The binder covers a patch of the bacterial Pathogenicity locus protein where two neighbouring tryptophans lie among other hydrophobic side chains, bordered by a glycine-containing loop and several charged residues.

Target sequence: MSDTNKETVLKALQKIPGVGKAIAQDLWELGFRSVEELKNRDPKELYRALCAQKGMPVDRCMLYVFRCAVYYASNTTYDPELLKWWNWKDRRQN

Starting minibinder, 67 residues: GPEAEYSEEEIDEAFDFFMEDDEEFKKAFKDRKKKKKFIKLFLKNGLTPGPEEFRKFKKKNKKELMK

Computed backbone of the complex, before any changes:
């Protein structure tokens, strides 16, 4: 089985603002192999999937990180304020 | 694409967000010099300002804050 080099995938996922090694590993375990696969995903669905994988509720700030991540993956130009995951607490997502 | 790492000023904002309901850290960080020391420590450790990284950083550094 040829995998996409896991370390290459993890490095690419870490380009997402607010995503470090731990969250990149979580995304890998959820089945993500590229940033592009986050495009147009529902951040609430991602949050619920992570809670299910962990077997317990995770920090709600992870919902804000996922909102920012979907924004990042869904665009090619960015508002710098929207790359700050902590600004997604009360922001609407598309 | 955009850079994944945040500036010191952005980390400053993130600290305000994370410390909002921690009165000891909130009071301590009214001292701008102390806050900058901890921001620099956070950055020196190569931490991405995610929820898990902040939670661990708070726990690890609460004693140092009291000094």

The binder's first helix lies against target Trp85 and Trp86. The start of its fourth helix meets target Asp59, Cys61, Met62 and Val65, while the loop leading into that helix rests on target Gly18 and Gly20. All structures here are predicted, and the binding outcomes are computed from them, not measured. Each design edits the baseline, meaning the best binder so far.

## Design 1

With T48S, P51H, F54L and R55N, predicted binding is far worse than for the starting baseline. In the baseline, binder Thr48 rests on the glycine loop, Pro51 and Phe54 meet target Trp85, and Arg55 forms a salt bridge with target Asp59. The variant cannot be placed reliably, so which change matters is unknown.

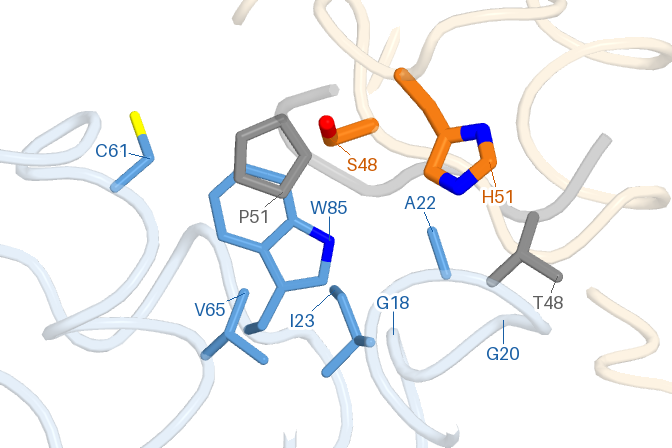
P51H and T48S overlaid on the baseline pose near target Gly18, Gly20 and Trp85, with old side chains gray, new ones orange and target residues blue. The close-ups each come from a single predicted structure, whose polar contacts are dashed; the description keeps to bonds found in a majority of the models.

## Design 2

For E13D, F17H, E53R and F54L, the computed result is a large loss relative to the baseline. No dependable pose emerges. The shorter aspartate may miss binder Glu13's salt bridge to target Lys84, and polar histidine may replace binder Phe17 poorly against target Tyr64 and both tryptophans.

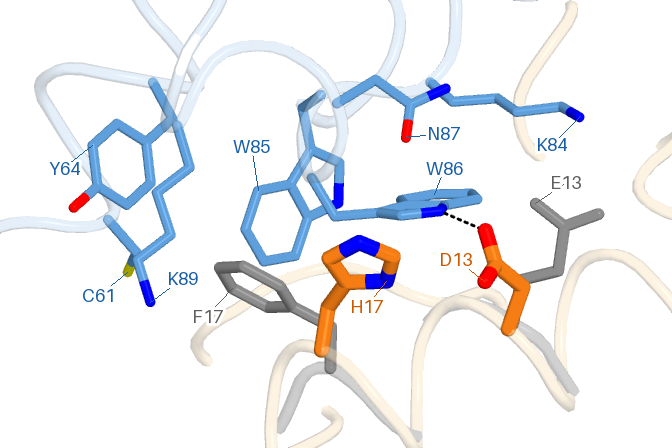
F17H and E13D beside target Tyr64, Lys84, Trp85 and Trp86.

## Design 3

Built into the baseline, F18S, P49D and R55A loosen predicted binding. Binder Ser18 only grazes target Trp85, and Ala55 gives up the salt bridge to target Asp59. Position 49 trades its backbone hydrogen bond to target Trp85 for bonds to the backbone of target Gly20 and Lys21, while binder Thr48 leaves the glycine loop. The new bonds apparently do not repay these losses.

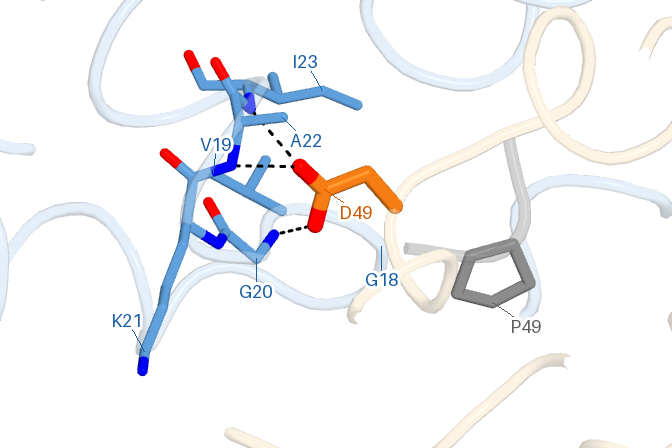
P49D near target Gly20 and Lys21, with the old binder overlaid on the new pose.

## Design 4

The binder with P2I, F18L and P51W is expected to bind about as avidly as the baseline. Binder Trp51 gives up proline's contacts with target Met62, Val65 and Trp85, but lies against Arg60, Cys61 and Tyr64 and bonds through its backbone to Asp59. This may offset losses at binder Ile2, which leaves the target, and Leu18, which only brushes it. The edits are not kept.

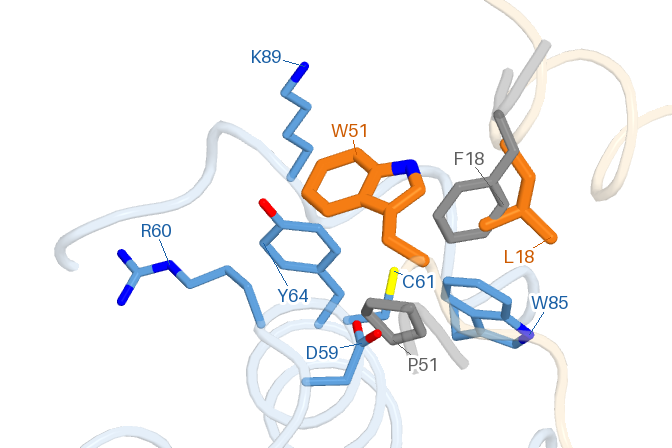
P51W and F18L near target Asp59, Arg60, Tyr64 and Trp85, with the old binder overlaid on the new pose.

## Design 5

With A14K, P51L, E53D and F54I, modelled binding goes down sharply from the baseline. The variant's placement is uncertain. Lysine puts a charge where binder Ala14 meets target Trp86, and the edits at 51 and 54 reshape two contacts with target Trp85, any of which could contribute.

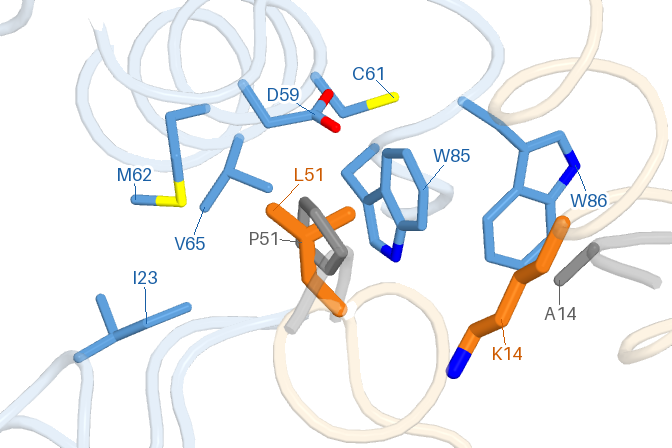
P51L and A14K with target Cys61, Met62, Trp85 and Trp86.

## Design 6

Assessed against the baseline, the F18Y, P51V and F54Y variant is predicted to bind less strongly. All three original side chains touch target Trp85. Adding two hydroxyl groups to that hydrophobic setting may be costly, though there is no reliable pose to confirm it.

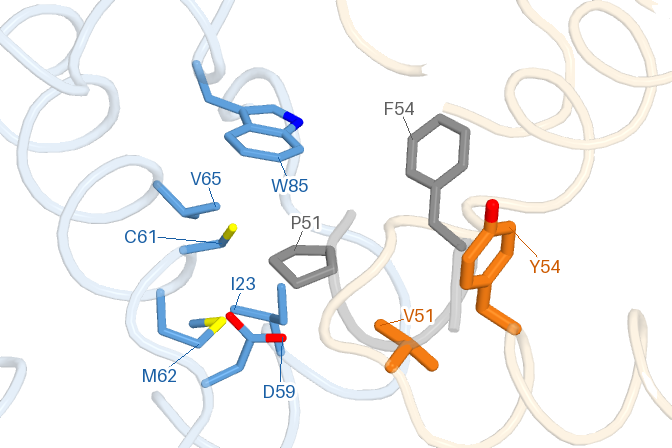
P51V and F54Y overlaid on the baseline pose near target Met62, Val65 and Trp85.

## Design 7

With A14M, F18M and P49A, predicted binding is far better than the baseline's. Binder Met14 reaches both target tryptophans, where alanine meets only Trp86. Binder Met18 still lies against target Trp85, and Ala49 retains the backbone hydrogen bond to it. Long, flexible methionine plausibly covers the indole rings more fully, although no edit is tested alone.

The gain comes despite binder Tyr6 losing target Pro17 and Gly18, and binder Phe17 losing target Cys61. All three edits enter the baseline.

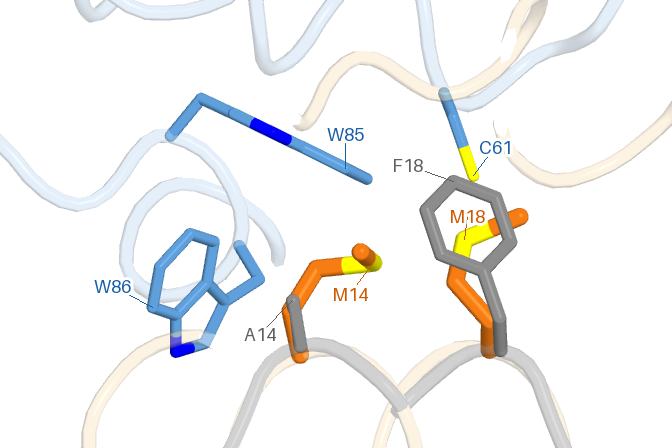
A14M and F18M with target Cys61, Trp85 and Trp86.

## Design 8

For E3N, Y6F, E52Y and M66L, the computed result is a gain over the new baseline. Binder Phe6 lies against target Leu83, Lys84 and Trp86, without tyrosine's hydrogen bond to the Leu83 backbone or its Trp85 contact. E52Y removes a negative charge near target Asp26 and adds contact with target Ala22, possibly exchanging repulsion for packing. Binder positions 3 and 66 have no lasting contact before or after. All four edits are carried forward.

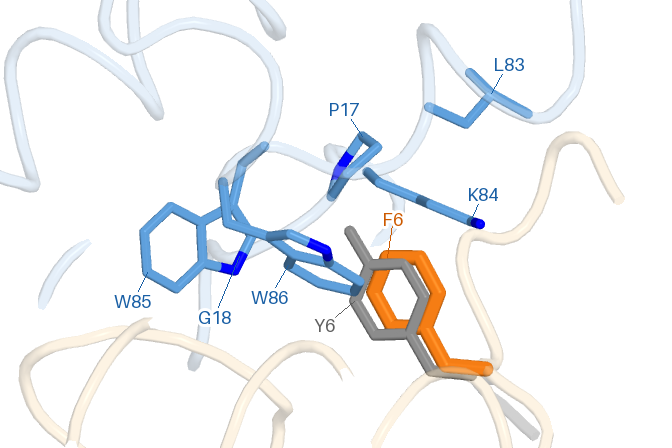
Y6F beside target Leu83, Lys84, Trp85 and Trp86.

## Design 9

Introduced into this baseline, F17M, T48I and G50H greatly loosen predicted binding. Binder Phe17 loses the ring that meets target Tyr64, Trp85, Trp86 and Lys89, and histidine adds bulk where binder Gly50 skims target Gly18 and Trp85. Lost aromatic packing and crowding are both plausible, but the pose is unresolved.

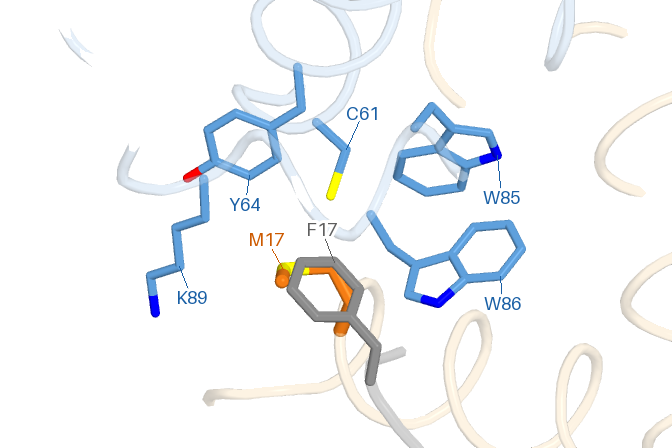
F17M among target Tyr64, Trp85, Trp86 and Lys89.

## Design 10

The binder with G1Y, N3E, T48V and P51W is expected to bind far less avidly than the baseline. Valine removes the hydroxyl of binder Thr48, which sits on target Gly18, Val19 and Gly20. P51W is tolerated among different edits in design 4, so bulk at 51 is not a sufficient explanation. Without a trustworthy pose, the cause stays open.

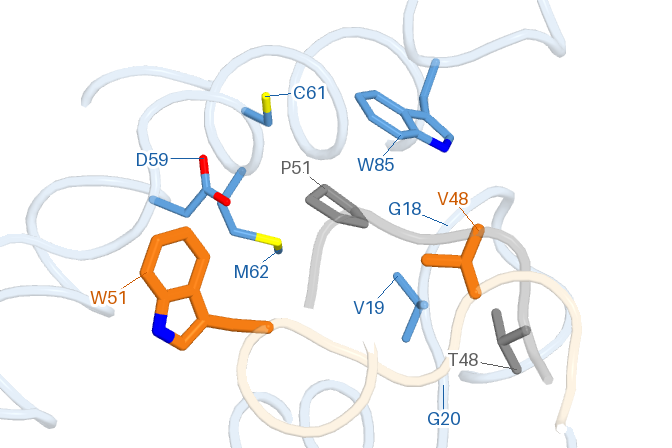
P51W and T48V overlaid on the baseline pose near target Gly18, Val19, Cys61 and Trp85.

## Design 11

With N3I, A4Y, F17S and G50L, modelled binding falls far below the baseline. Binder Ser17 keeps only target Trp86, losing Tyr64, Trp85 and Lys89, which suggests it cannot fill the ring's space. Binder Leu50 reaches target Ala22, but neighbouring Thr48 loses target Gly18. Binder Phe6 trades target Leu83 and Lys84 for Trp85, while positions 3 and 4 still make no stable contact.

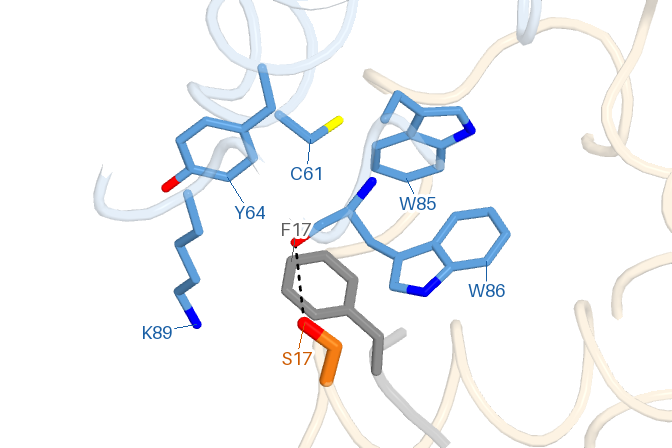
F17S with target Tyr64, Trp85, Trp86 and Lys89.

## Design 12

Set against the baseline, the G50A, P51T, E53Y and R55M variant is predicted to bind much less strongly. Its position on the target is unclear. Methionine cannot reproduce binder Arg55's salt bridge to target Asp59, and polar threonine may suit proline's site on target Cys61, Met62, Val65 and Trp85 poorly.

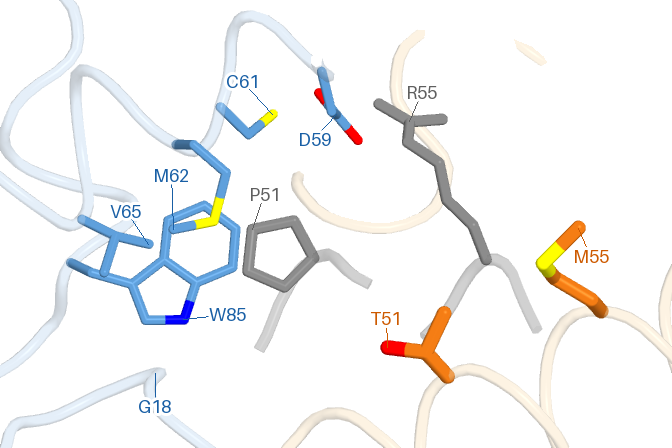
P51T and R55M overlaid on the baseline pose near target Asp59, Met62 and Trp85.

## Design 13

With F6I, F17Y, P51D and E53Y, predicted binding is far worse than the baseline's. No reliable complex results. Aspartate at binder position 51 would bring charge to a hydrophobic site near target Asp59. Tyrosine at 17 keeps the ring, and the effect of its hydroxyl cannot be separated from the other edits.

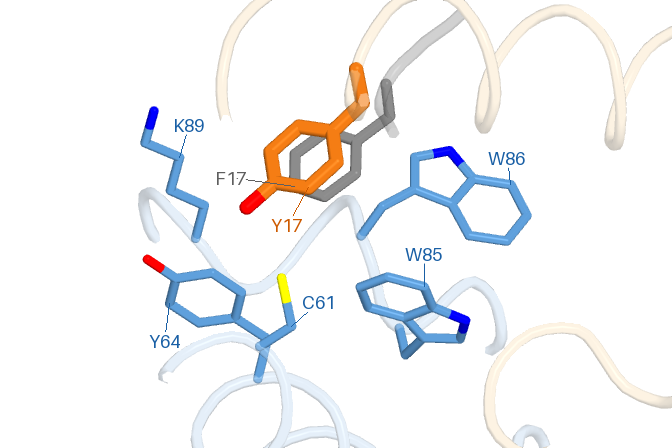
F17Y beside target Cys61, Tyr64, Trp85 and Trp86.

## Design 14

For P2A, E10K, E13K and E53K, the computed result is a large loss against the baseline. Binder Glu10 and Glu13 both meet target Lys84 and Trp86, with Glu13 supplying a salt bridge to the lysine. Reversing their charges probably introduces repulsion, although the variant's pose is too uncertain to show it.

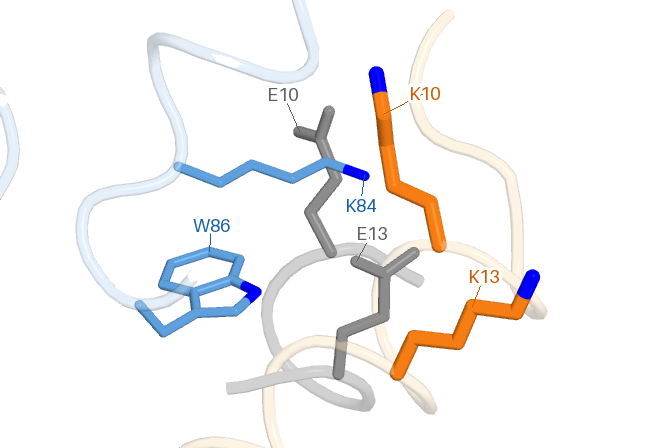
E10K and E13K overlaid on the baseline pose beside target Lys84 and Trp86.

## Design 15

Engineered into the baseline, E10M, E13W, M14I and P51Q severely weaken predicted binding. The edits remove both acids beside target Lys84, shorten the side chain spanning the target tryptophans and make position 51 polar. No credible pose is available to distinguish these possible causes.

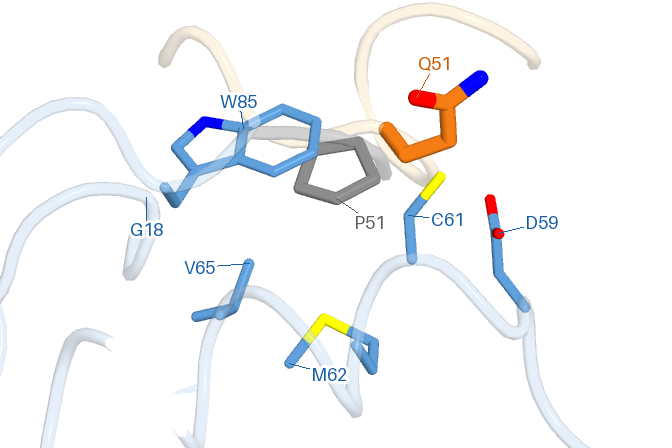
P51Q overlaid on the baseline pose near target Cys61, Met62, Val65 and Trp85.

## Design 16

The binder with F6W, F17I and R55K is expected to bind much less avidly than the baseline. Binder Trp6 and Ile17 each retain only target Trp86. Binder Lys55 scarcely reaches target Asp59, suggesting that positive charge alone does not secure the salt bridge. The binder's N-terminus gains contacts with target Gln14, Ile16 and Pro17, which evidently do not compensate.

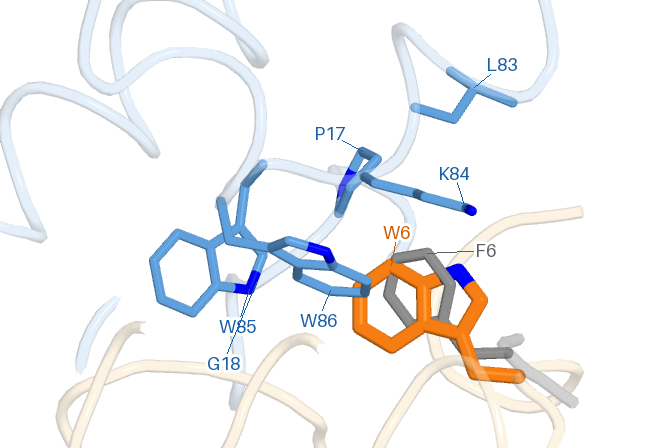
F6W with target Pro17, Leu83, Lys84 and Trp86.

## Design 17

With A4F, E13Y, T48W and R55N, modelled binding drops steeply from the baseline. Binder Phe4 gains target Lys15, Pro17 and Leu83, but binder Trp48 leaves the glycine loop and Phe6 loses target Leu83 and Lys84. Both salt bridges disappear: binder Tyr13 keeps only target Trp86, and Asn55 offers a hydrogen bond to target Asp59. These losses seem to outweigh the added packing at the edge.

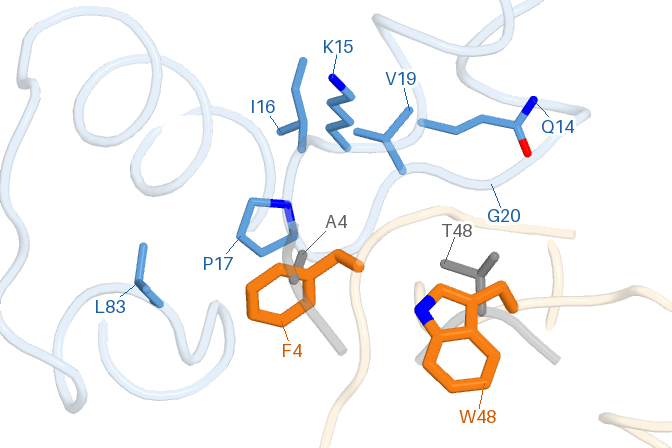
A4F and T48W near target Lys15, Pro17, Gly20 and Leu83.

## Design 18

Compared with the baseline, the E10W, E13F and F17L variant is predicted to bind far less strongly. It has no well-defined pose. Losing the acids beside target Lys84 and the ring beside target Tyr64 and Trp85 may cost more than the new hydrophobic bulk can return.

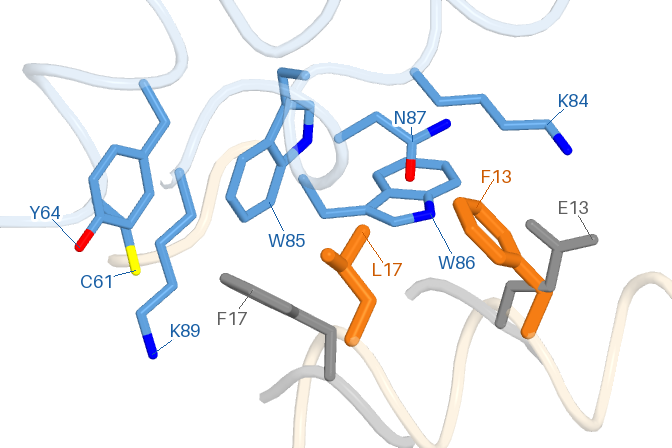
F17L and E13F overlaid on the baseline pose near target Tyr64, Lys84, Trp85 and Trp86.

## What the target favors

The best binder is design 8, which carries E3N, Y6F, A14M, F18M, P49A, E52Y and M66L. Its interface is modelled with confidence, and its predicted binding is far better than the starting binder's.

Final sequence: GPNAEFSEEEIDEMFDFMMEDDEEFKKAFKDRKKKKKFIKLFLKNGLTAGPYEFRKFKKKNKKELLK

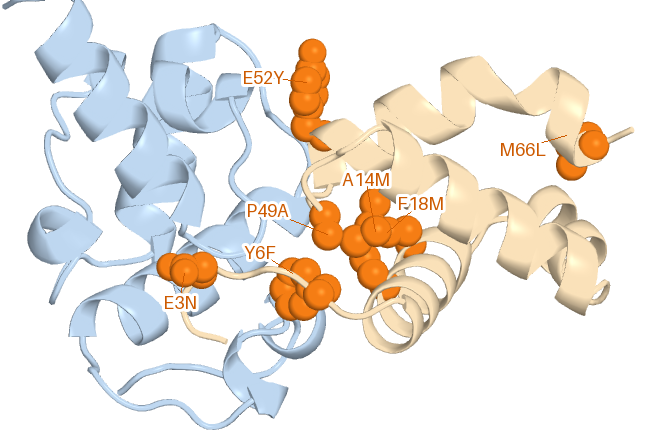
The whole final complex, with the target pale blue, the binder pale orange and side chains that differ from the start as orange spheres.

The predictions favor hydrophobic cover over target Trp85 and Trp86, supplied by flexible methionines at binder positions 14 and 18 and phenylalanines at 6 and 17. Around this core, they favor binder Glu10 and Glu13 beside target Lys84, binder Arg55 against target Asp59, and neutral tyrosine at binder position 52 on target Ala22. The binder's loop does best with compact residues: Thr48 on the target's glycine loop, Ala49 bonding through its backbone to target Trp85, and Gly50. Binder Pro51 suits the hydrophobic site at target Cys61, Met62 and Val65, although tryptophan is tolerated there once.

Every design that replaces binder Glu10, Glu13, Phe17, Thr48, Gly50, Glu53, Phe54 or Arg55 fares worse, but edits always come in groups, so none of these residues is shown to be essential alone. On balance, the predictions argue against polar or charged replacements in the core, added bulk in the loop, and giving up either salt bridge for more hydrophobic surface.